Designing a minibinder against flagellar protein FlgN

The target is flagellar protein FlgN from Eubacteriales.

Target sequence: MISQQVLSAASAAERQMYLALSEVEDLTQELAQAIDRQDQVSVRLFLSLRQEQINRLTEQKALLQHLCSQLPAESAALLQGILSGTPPSSCPEAEELSRQVERNRILLERVLRADLRSSQRLCGRDSFYGTR

Starting binder sequence: MSEEILEEFKEFVKEIPDVSPPDKSEAILELIQIVIIYVFVSDSPISEELREEVEEAYEEILEAAEDGDYDRAIEILEELIEKLME

The predicted pose of the binder on its target:
Amino acid sequence: MISQQVLSAASAAERQMYLALSEVEDLTQELAQAIDRQDQVSVRLFLSLRQEQINRLTEQKALLQHLCSQLPAESAALLQGILSGTPPSSCPEAEELSRQVERNRILLERVLRADLRSSQRLCGRDSFYGTR
Amino acid sequence: MSEEILEEFKEFVKEIPDVSPPDKSEAILELIQIVIIYVFVSDSPISEELREEVEEAYEEILEAAEDGDYDRAIEILEELIEKLME
Repeated sequence: MISQQVLSAASAAERQMYLALSEVEDLTQELAQAIDRQDQVSVRLFLSLRQEQINRLTEQKALLQHLCSQLPAESAALLQGILSGTPPSSCPEAEELSRQVERNRILLERVLRADLRSSQRLCGRDSFYGTR
Repeated sequence: MSEEILEEFKEFVKEIPDVSPPDKSEAILELIQIVIIYVFVSDSPISEELREEVEEAYEEILEAAEDGDYDRAIEILEELIEKLME
């Protein structure tokens, strides 16, 4: 089984990822606006700030992988399933962690979709970026 | 989050060569940041070997773009996206 100490650590990492993803979403919107007004100084700033949040995300993912690596194989497989959004069975003690994982999955999809829309605007309609 | 997103990445990287030179580094950086989020933050299963290749490619792309070698950065990025689609 998985201890409450381990579940708390995983939940903390997932909460940090939520905060970073929320900031990435905001910065992606700011980036799109800076591109539309052709403000290259702000574009560079928002890309730099977004990079900082991406670094936070990858650090938290690494912590989660490290946490799994310290567990016995059965417990590691259970935790990996919960973190992947496919828990192998009902696990009431991990219900809060599972809810946070689902929130992060939804937010990540929203971020990726928003960025694709902005990138299409960069390449498909902006004469600064898409004109020879 | 899947083949659809990777197809969009592939389409974007093809358009970067047409971007004006001062803005190519911004387009490259914008795309690699989203690729990194896709690879490391989504729960798509990737091998540890591919994970290491992504980390190495990321560093090489950033270095090439900083040096103004945009053709090299774009080539590495294209190759990376193709590997992810396998």

All structures and binding effects described here are model predictions, and experiments might show something different.

1. The first candidate carried two binder mutations, E8→V and E30→W. E8 had packed against the target's L116 and hydrogen-bonded to Q120, while E30 had touched L47 and L122, bonded to R50 and S119, and sat near the like-charged D115. Predicted affinity was about the same, so the starting design remained the baseline. V8 kept only the L116 contact. W30 gave up the R50 salt bridge but spread across the target's L31, I35, L47, D115, S118 and L122, so added packing may have offset the lost polar bonds.

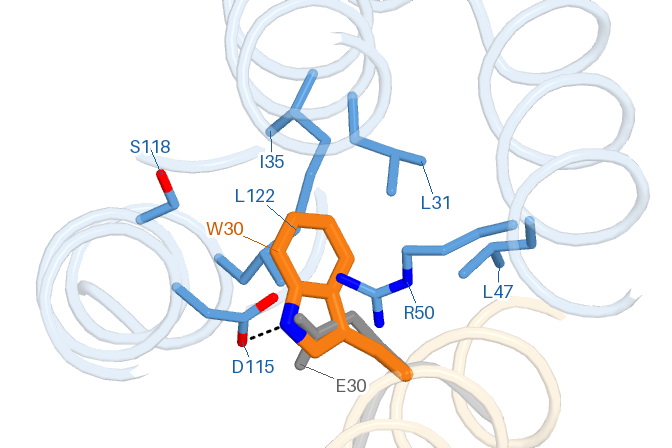
E30→W is shown with target residues including L31, L47, R50 and D115, with the old side chain in gray, the new one in orange and the target's residues in blue. In every panel, a dashed line is a polar contact in that particular model; the discussion ignores those that don't recur across predictions.

2. E8→T changed only the first-helix glutamate that had contacted the target's L116 and Q120. It was expected neither to help nor to hurt, and was set aside. Like valine, threonine still reached L116 without bonding to Q120, which suggests that this hydrogen bond contributed little.

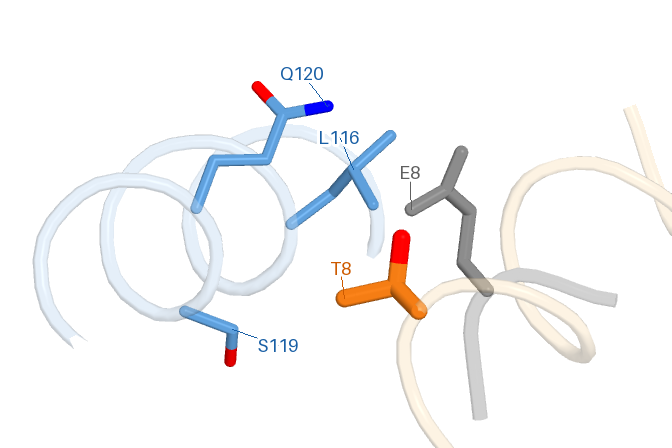
E8→T is shown with the target's L116, S119 and Q120.

3. F12→I replaced an aromatic ring that had lain against the target's L116, S119 and Q120. Predicted affinity was higher, and this candidate became the baseline. I12 touched S119 and Q120 but no longer L116. Elsewhere, binder E15 formed a salt bridge with R125, A27 met L122, and E30 moved its hydrogen bond from S119 to S118. The smaller side chain may have let the binder settle more comfortably against this target helix.

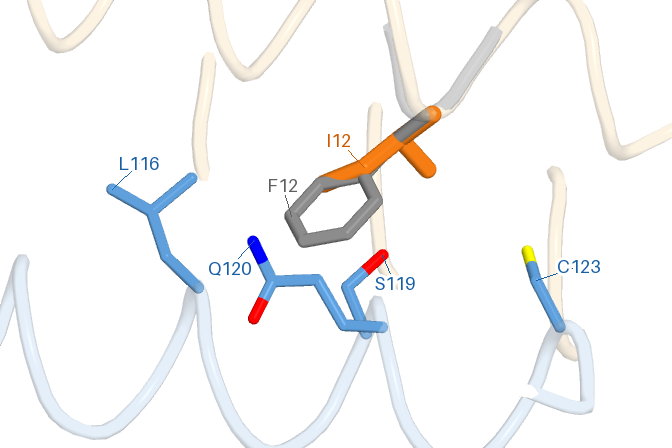
F12→I is shown with the target's L116, S119, Q120 and C123.

4. I16→V was combined with V41→F. I16 had only grazed the target's C123, whereas V41, in the second helix, had packed against L57 and L108 and bonded to K61 through the backbone. Predicted affinity was far lower, and both mutations were dropped. V16 still grazed C123. F41 reached the target's M17 but lost the K61 bond, and binder I5 left L116. The ring may have been too bulky for its site, although this pair could not isolate the cause.

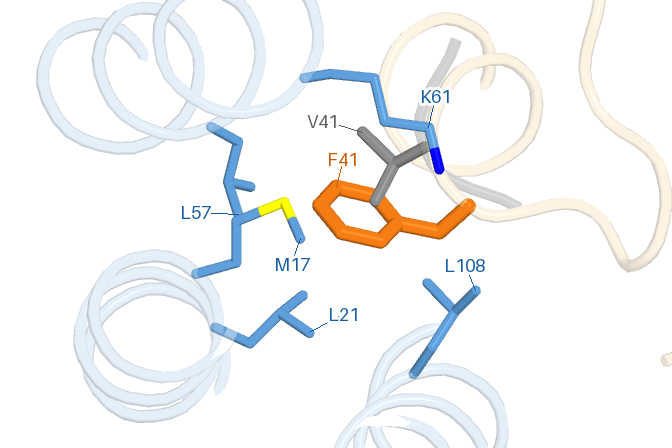
V41→F is shown with the target's M17, L21, L57, K61 and L108.

5. P22→A and S25→Y altered the start of the second helix, where P22 had made a backbone hydrogen bond with the target's Q40 and S25 had no stable partner. The baseline stayed, since predicted affinity hardly moved. A22 preserved the bond, which did not require a proline side chain, and Y25 leaned on R44. That extra contact at the rim apparently brought no net benefit.

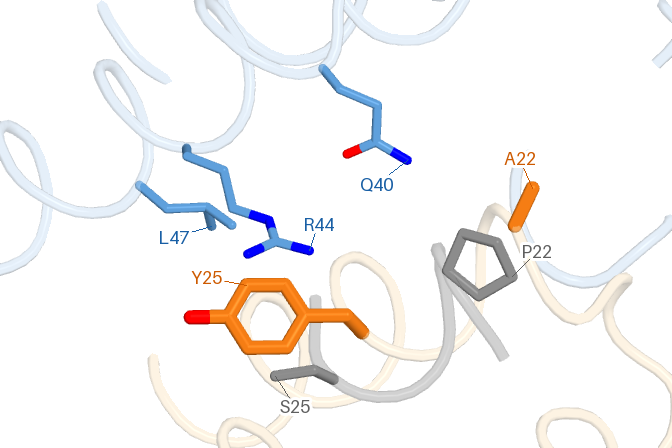
P22→A and S25→Y are shown with the target's Q40, R44 and L47.

6. E4→T and E11→N removed first-helix charges that had formed salt bridges with the target's R113 and R125, respectively. Predicted affinity was essentially unchanged, and the mutations were not kept. Neither new residue held a lasting contact, and the bridge from binder E15 to R125 also disappeared. Exposed ion pairs compete with water, which may explain why these were dispensable.

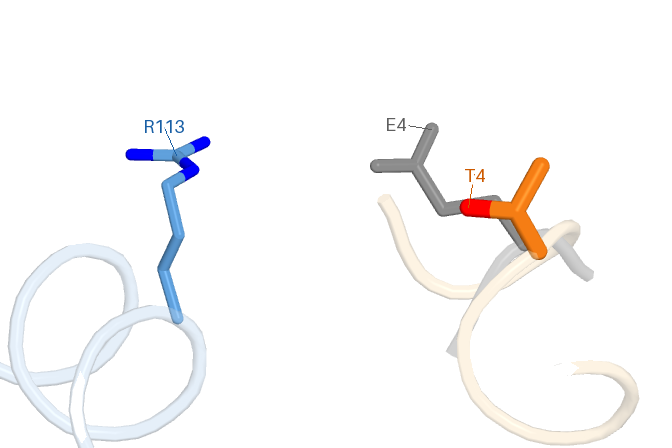
E4→T is shown with the target's R113.

7. S42→R put a long, positive side chain in the loop after the second helix, where serine had brushed the target's L108. The mutation was expected to hurt and was discarded. R42 made only glancing contact with the target's R105, while binder E4 and E15 lost their salt bridges. Repulsion between the arginines or disturbance of the loop is plausible, but the contacts gave no firm explanation.

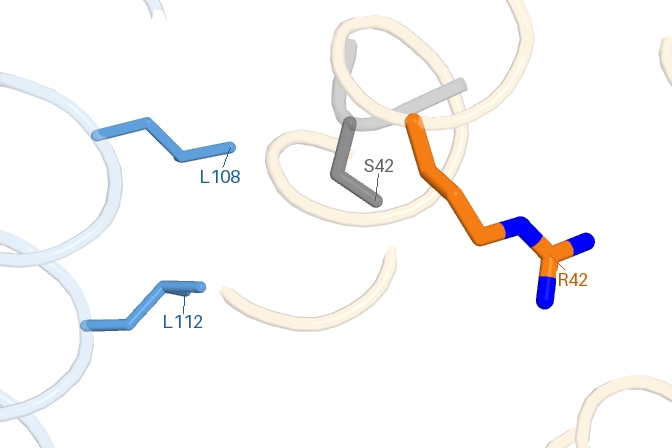
S42→R is shown with the target's L108 and L112.

8. The next candidate paired E15→P with L31→F in the binder. E15 had packed and formed a salt bridge with the target's R125, and binder L31 had only skimmed S119. Together they were expected to hurt greatly, so the baseline was retained. P15 touched C123, F31 had no consistent target contact, and binder E30 lost its hold on S118. Proline may have distorted the first helix, or phenylalanine may have crowded the binder's own core. The lost salt bridge seems an insufficient reason, given candidate 6.

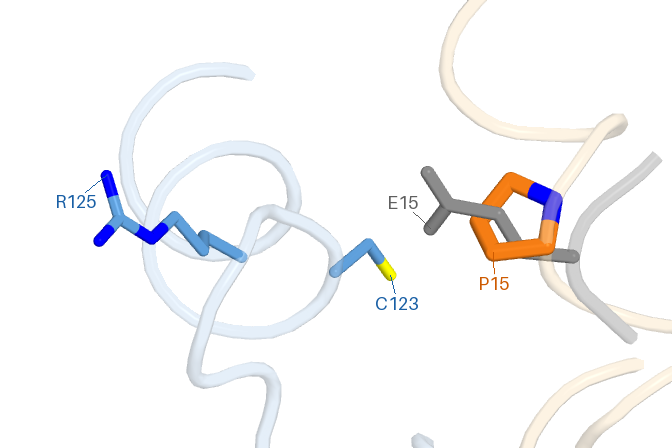
E15→P is shown with the target's C123 and R125.

9. E15→W and V41→Y placed aromatic residues at two separate sites. E15 had paired with the target's R125, and V41 had contacted L57, K61 and L108. Predicted affinity was lower, and neither was carried forward. W15 lay across Q120, C123 and R125, but Y41 retained only L108. As in candidate 4, a large ring at position 41 came with loss of the K61 bond, suggesting a poor fit, though W15 could have contributed to the decline.

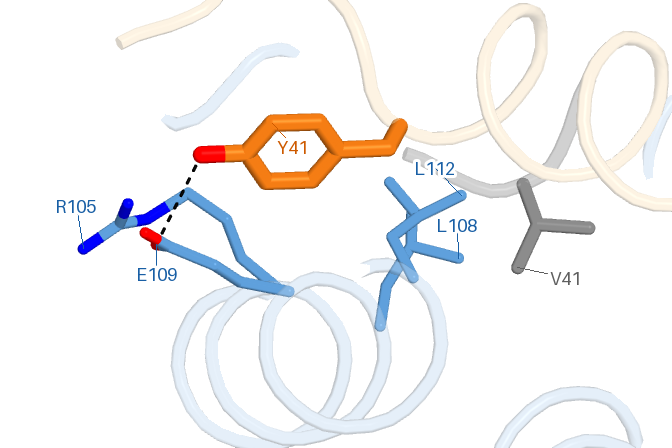
V41→Y is shown with the target's R105, L108, E109 and L112, with the old binder laid onto the new pose.

10. F9→I and D18→G both changed the first helix. F9 had rested on the target's L116, and D18 had no steady partner. The pair was expected to help and became the new baseline. I9 only grazed L116 and G18 remained free of stable contact, but binder M1 now packed against L108 and L112, and E8 formed a salt bridge with R113. The gain may therefore have come from repositioning the helix, and could not be assigned to either mutation alone.

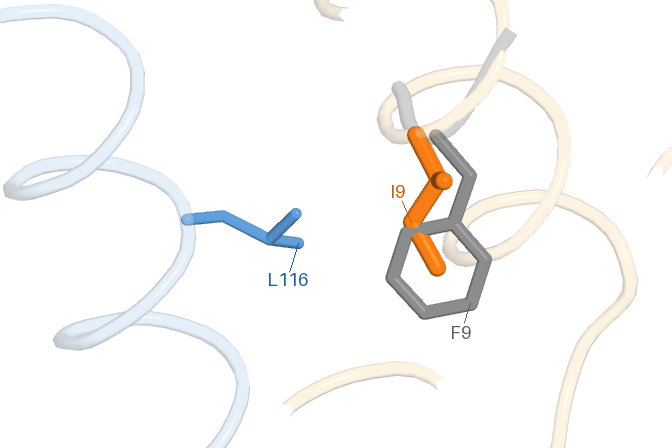
F9→I is shown with the target's L116.

11. E4→D was tested with E26→M. E4 had paired with the target's R113. E26, in the second helix, had packed against V43, R44 and L47, with a hydrogen bond to Q40 and a salt bridge to R44. No appreciable change in affinity was predicted, and the baseline stood. D4 kept its salt bridge, while M26 packed against the same target residues without polar bonds. Position 26 thus appeared not to need a charge.

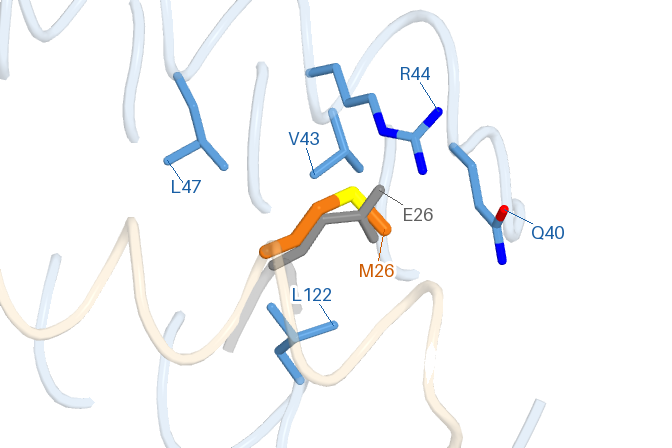
E26→M is shown with the target's Q40, V43, R44, L47 and L122.

12. L29→Q made a polar residue of a leucine that had packed against the target's L47. Predicted affinity stayed roughly level, and the leucine was retained. Q29 scarcely reached L47, so this hydrophobic contact was probably peripheral.

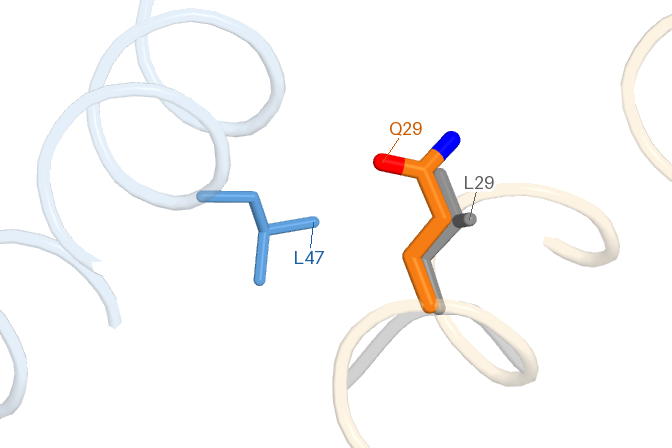
L29→Q is shown with the target's L47.

13. I12→Y was combined with E30→L. I12 had contacted the target's L116, S119 and Q120. E30 had packed against the target's L31, L47, S118 and S119, bonding to S118 but lying near the negative D115. The combination was expected to make little difference and was not adopted. Y12 added contact with C123, and L30 preserved the packing while shedding both the hydrogen bond and the charge conflict. Both mutations may have been neutral, or a ring at position 12, less favored in the comparison of candidate 3, may have cancelled a benefit from leucine.

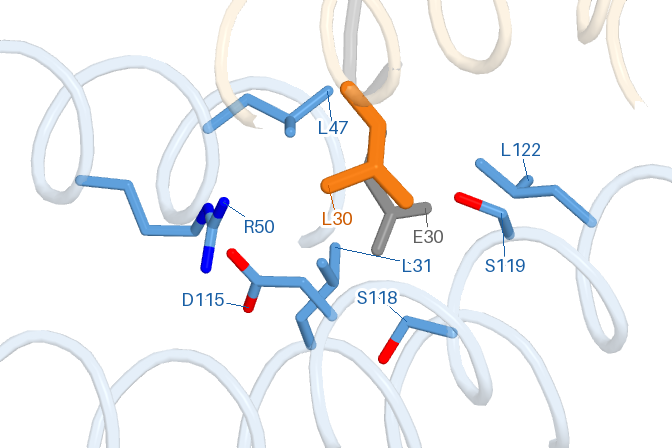
E30→L is shown with target residues including L31, L47, D115, S118 and S119.

14. V41→T exchanged a methyl group for a hydroxyl on the residue that had packed against the target's L57 and L108 and bonded through the backbone to K61. Predicted affinity was much lower, so valine stayed. T41 still touched both leucines, but the backbone bond was gone, as was the salt bridge from binder D43 to K61. Because threonine is close to valine in size, the likely cost was burying a polar group among leucines. Together with the aromatic variants, this pointed to a site that favored a compact, nonpolar residue.

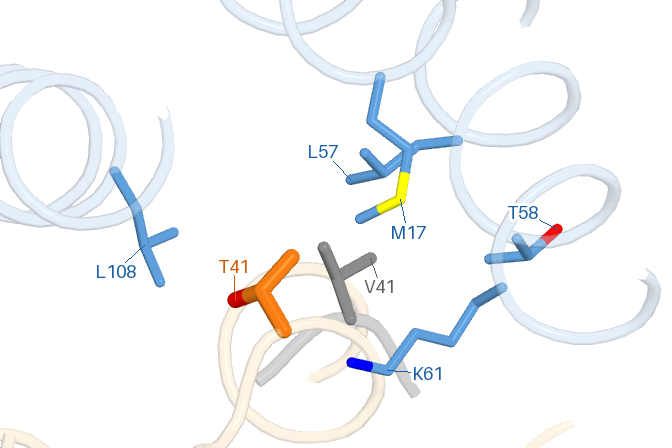
V41→T is shown with the target's M17, L57, T58, K61 and L108.

15. S25→N changed a serine that had lightly touched the target's R44. The baseline was kept, with predicted affinity about equal. N25 made no persistent contact. Like the earlier tyrosine, it suggested that this edge position was tolerant.

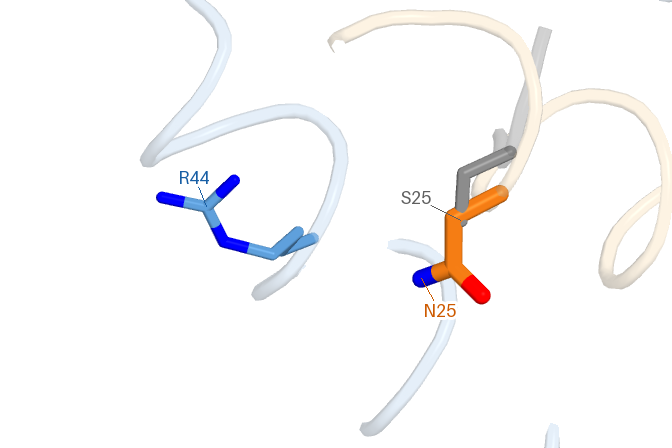
S25→N is shown with the target's R44.

16. E26→A and E30→L removed two glutamates from the same face of the second helix. E26 had bonded to the target's Q40 and R44 and packed against V43 and L47, and E30 had bonded to S118 close to D115. This candidate had higher predicted affinity and replaced the baseline. A26 only brushed V43, L47 and L122, while L30 packed against the target's L31, L47, S118 and S119. Binder P22, D43 and Y58 gained packing with Q40, S84 and Q51, respectively. Removing charges from a partly hydrophobic surface may have eased its burial and relieved repulsion from D115, but neither mutation was tested alone.

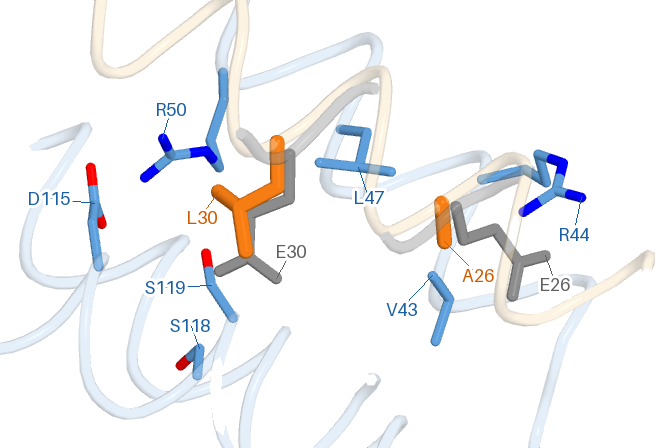
E26→A and E30→L are shown with target residues including V43, R44, L47, D115 and S118.

Candidate 16 was the best design overall, carrying F9→I, F12→I, D18→G, E26→A and E30→L. Its predicted affinity was far higher than that of the starting design, and its interface was modelled with confidence.

Final binder sequence: MSEEILEEIKEIVKEIPGVSPPDKSAAILLLIQIVIIYVFVSDSPISEELREEVEEAYEEILEAAEDGDYDRAIEILEELIEKLME

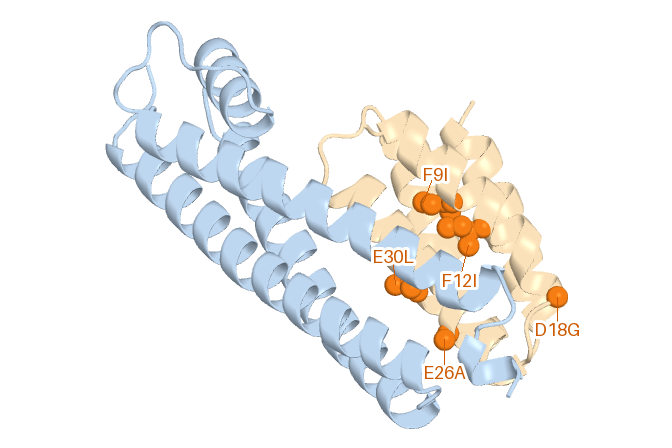
The whole final complex is shown with the target in pale blue, the binder in pale orange and the side chains that differ from the start as orange spheres.

Against FlgN, the predictions favored an interface carried mainly by aliphatic side chains. The binder's second helix placed L30 against the target's L31 and L47, I34 against D115 and L116, I37 against I54 and L112, and V41 between L57 and L108. Its first helix added I5 against L112 and L116, and I12 against S119, Q120 and C123. Polar anchors ran from binder D23 to Q40, from Q33 to R50 and Q51, and from D43 to K61, although these residues, like I5, I34 and I37, were never varied.

The clearest preferences were for compact, nonpolar valine at binder position 41 and isoleucine over phenylalanine at 12. Isoleucine at 9 with glycine at 18, and alanine at 26 with leucine at 30, were favored as pairs. Positions 4, 8, 11, 22, 25 and 29 tolerated the substitutions tried, and the exposed salt bridges of the first helix seemed to matter little. The predictions argued against threonine at 41 and arginine at 42 and, less certainly because they came with other mutations, against aromatic rings at 41 or 31 and proline at 15.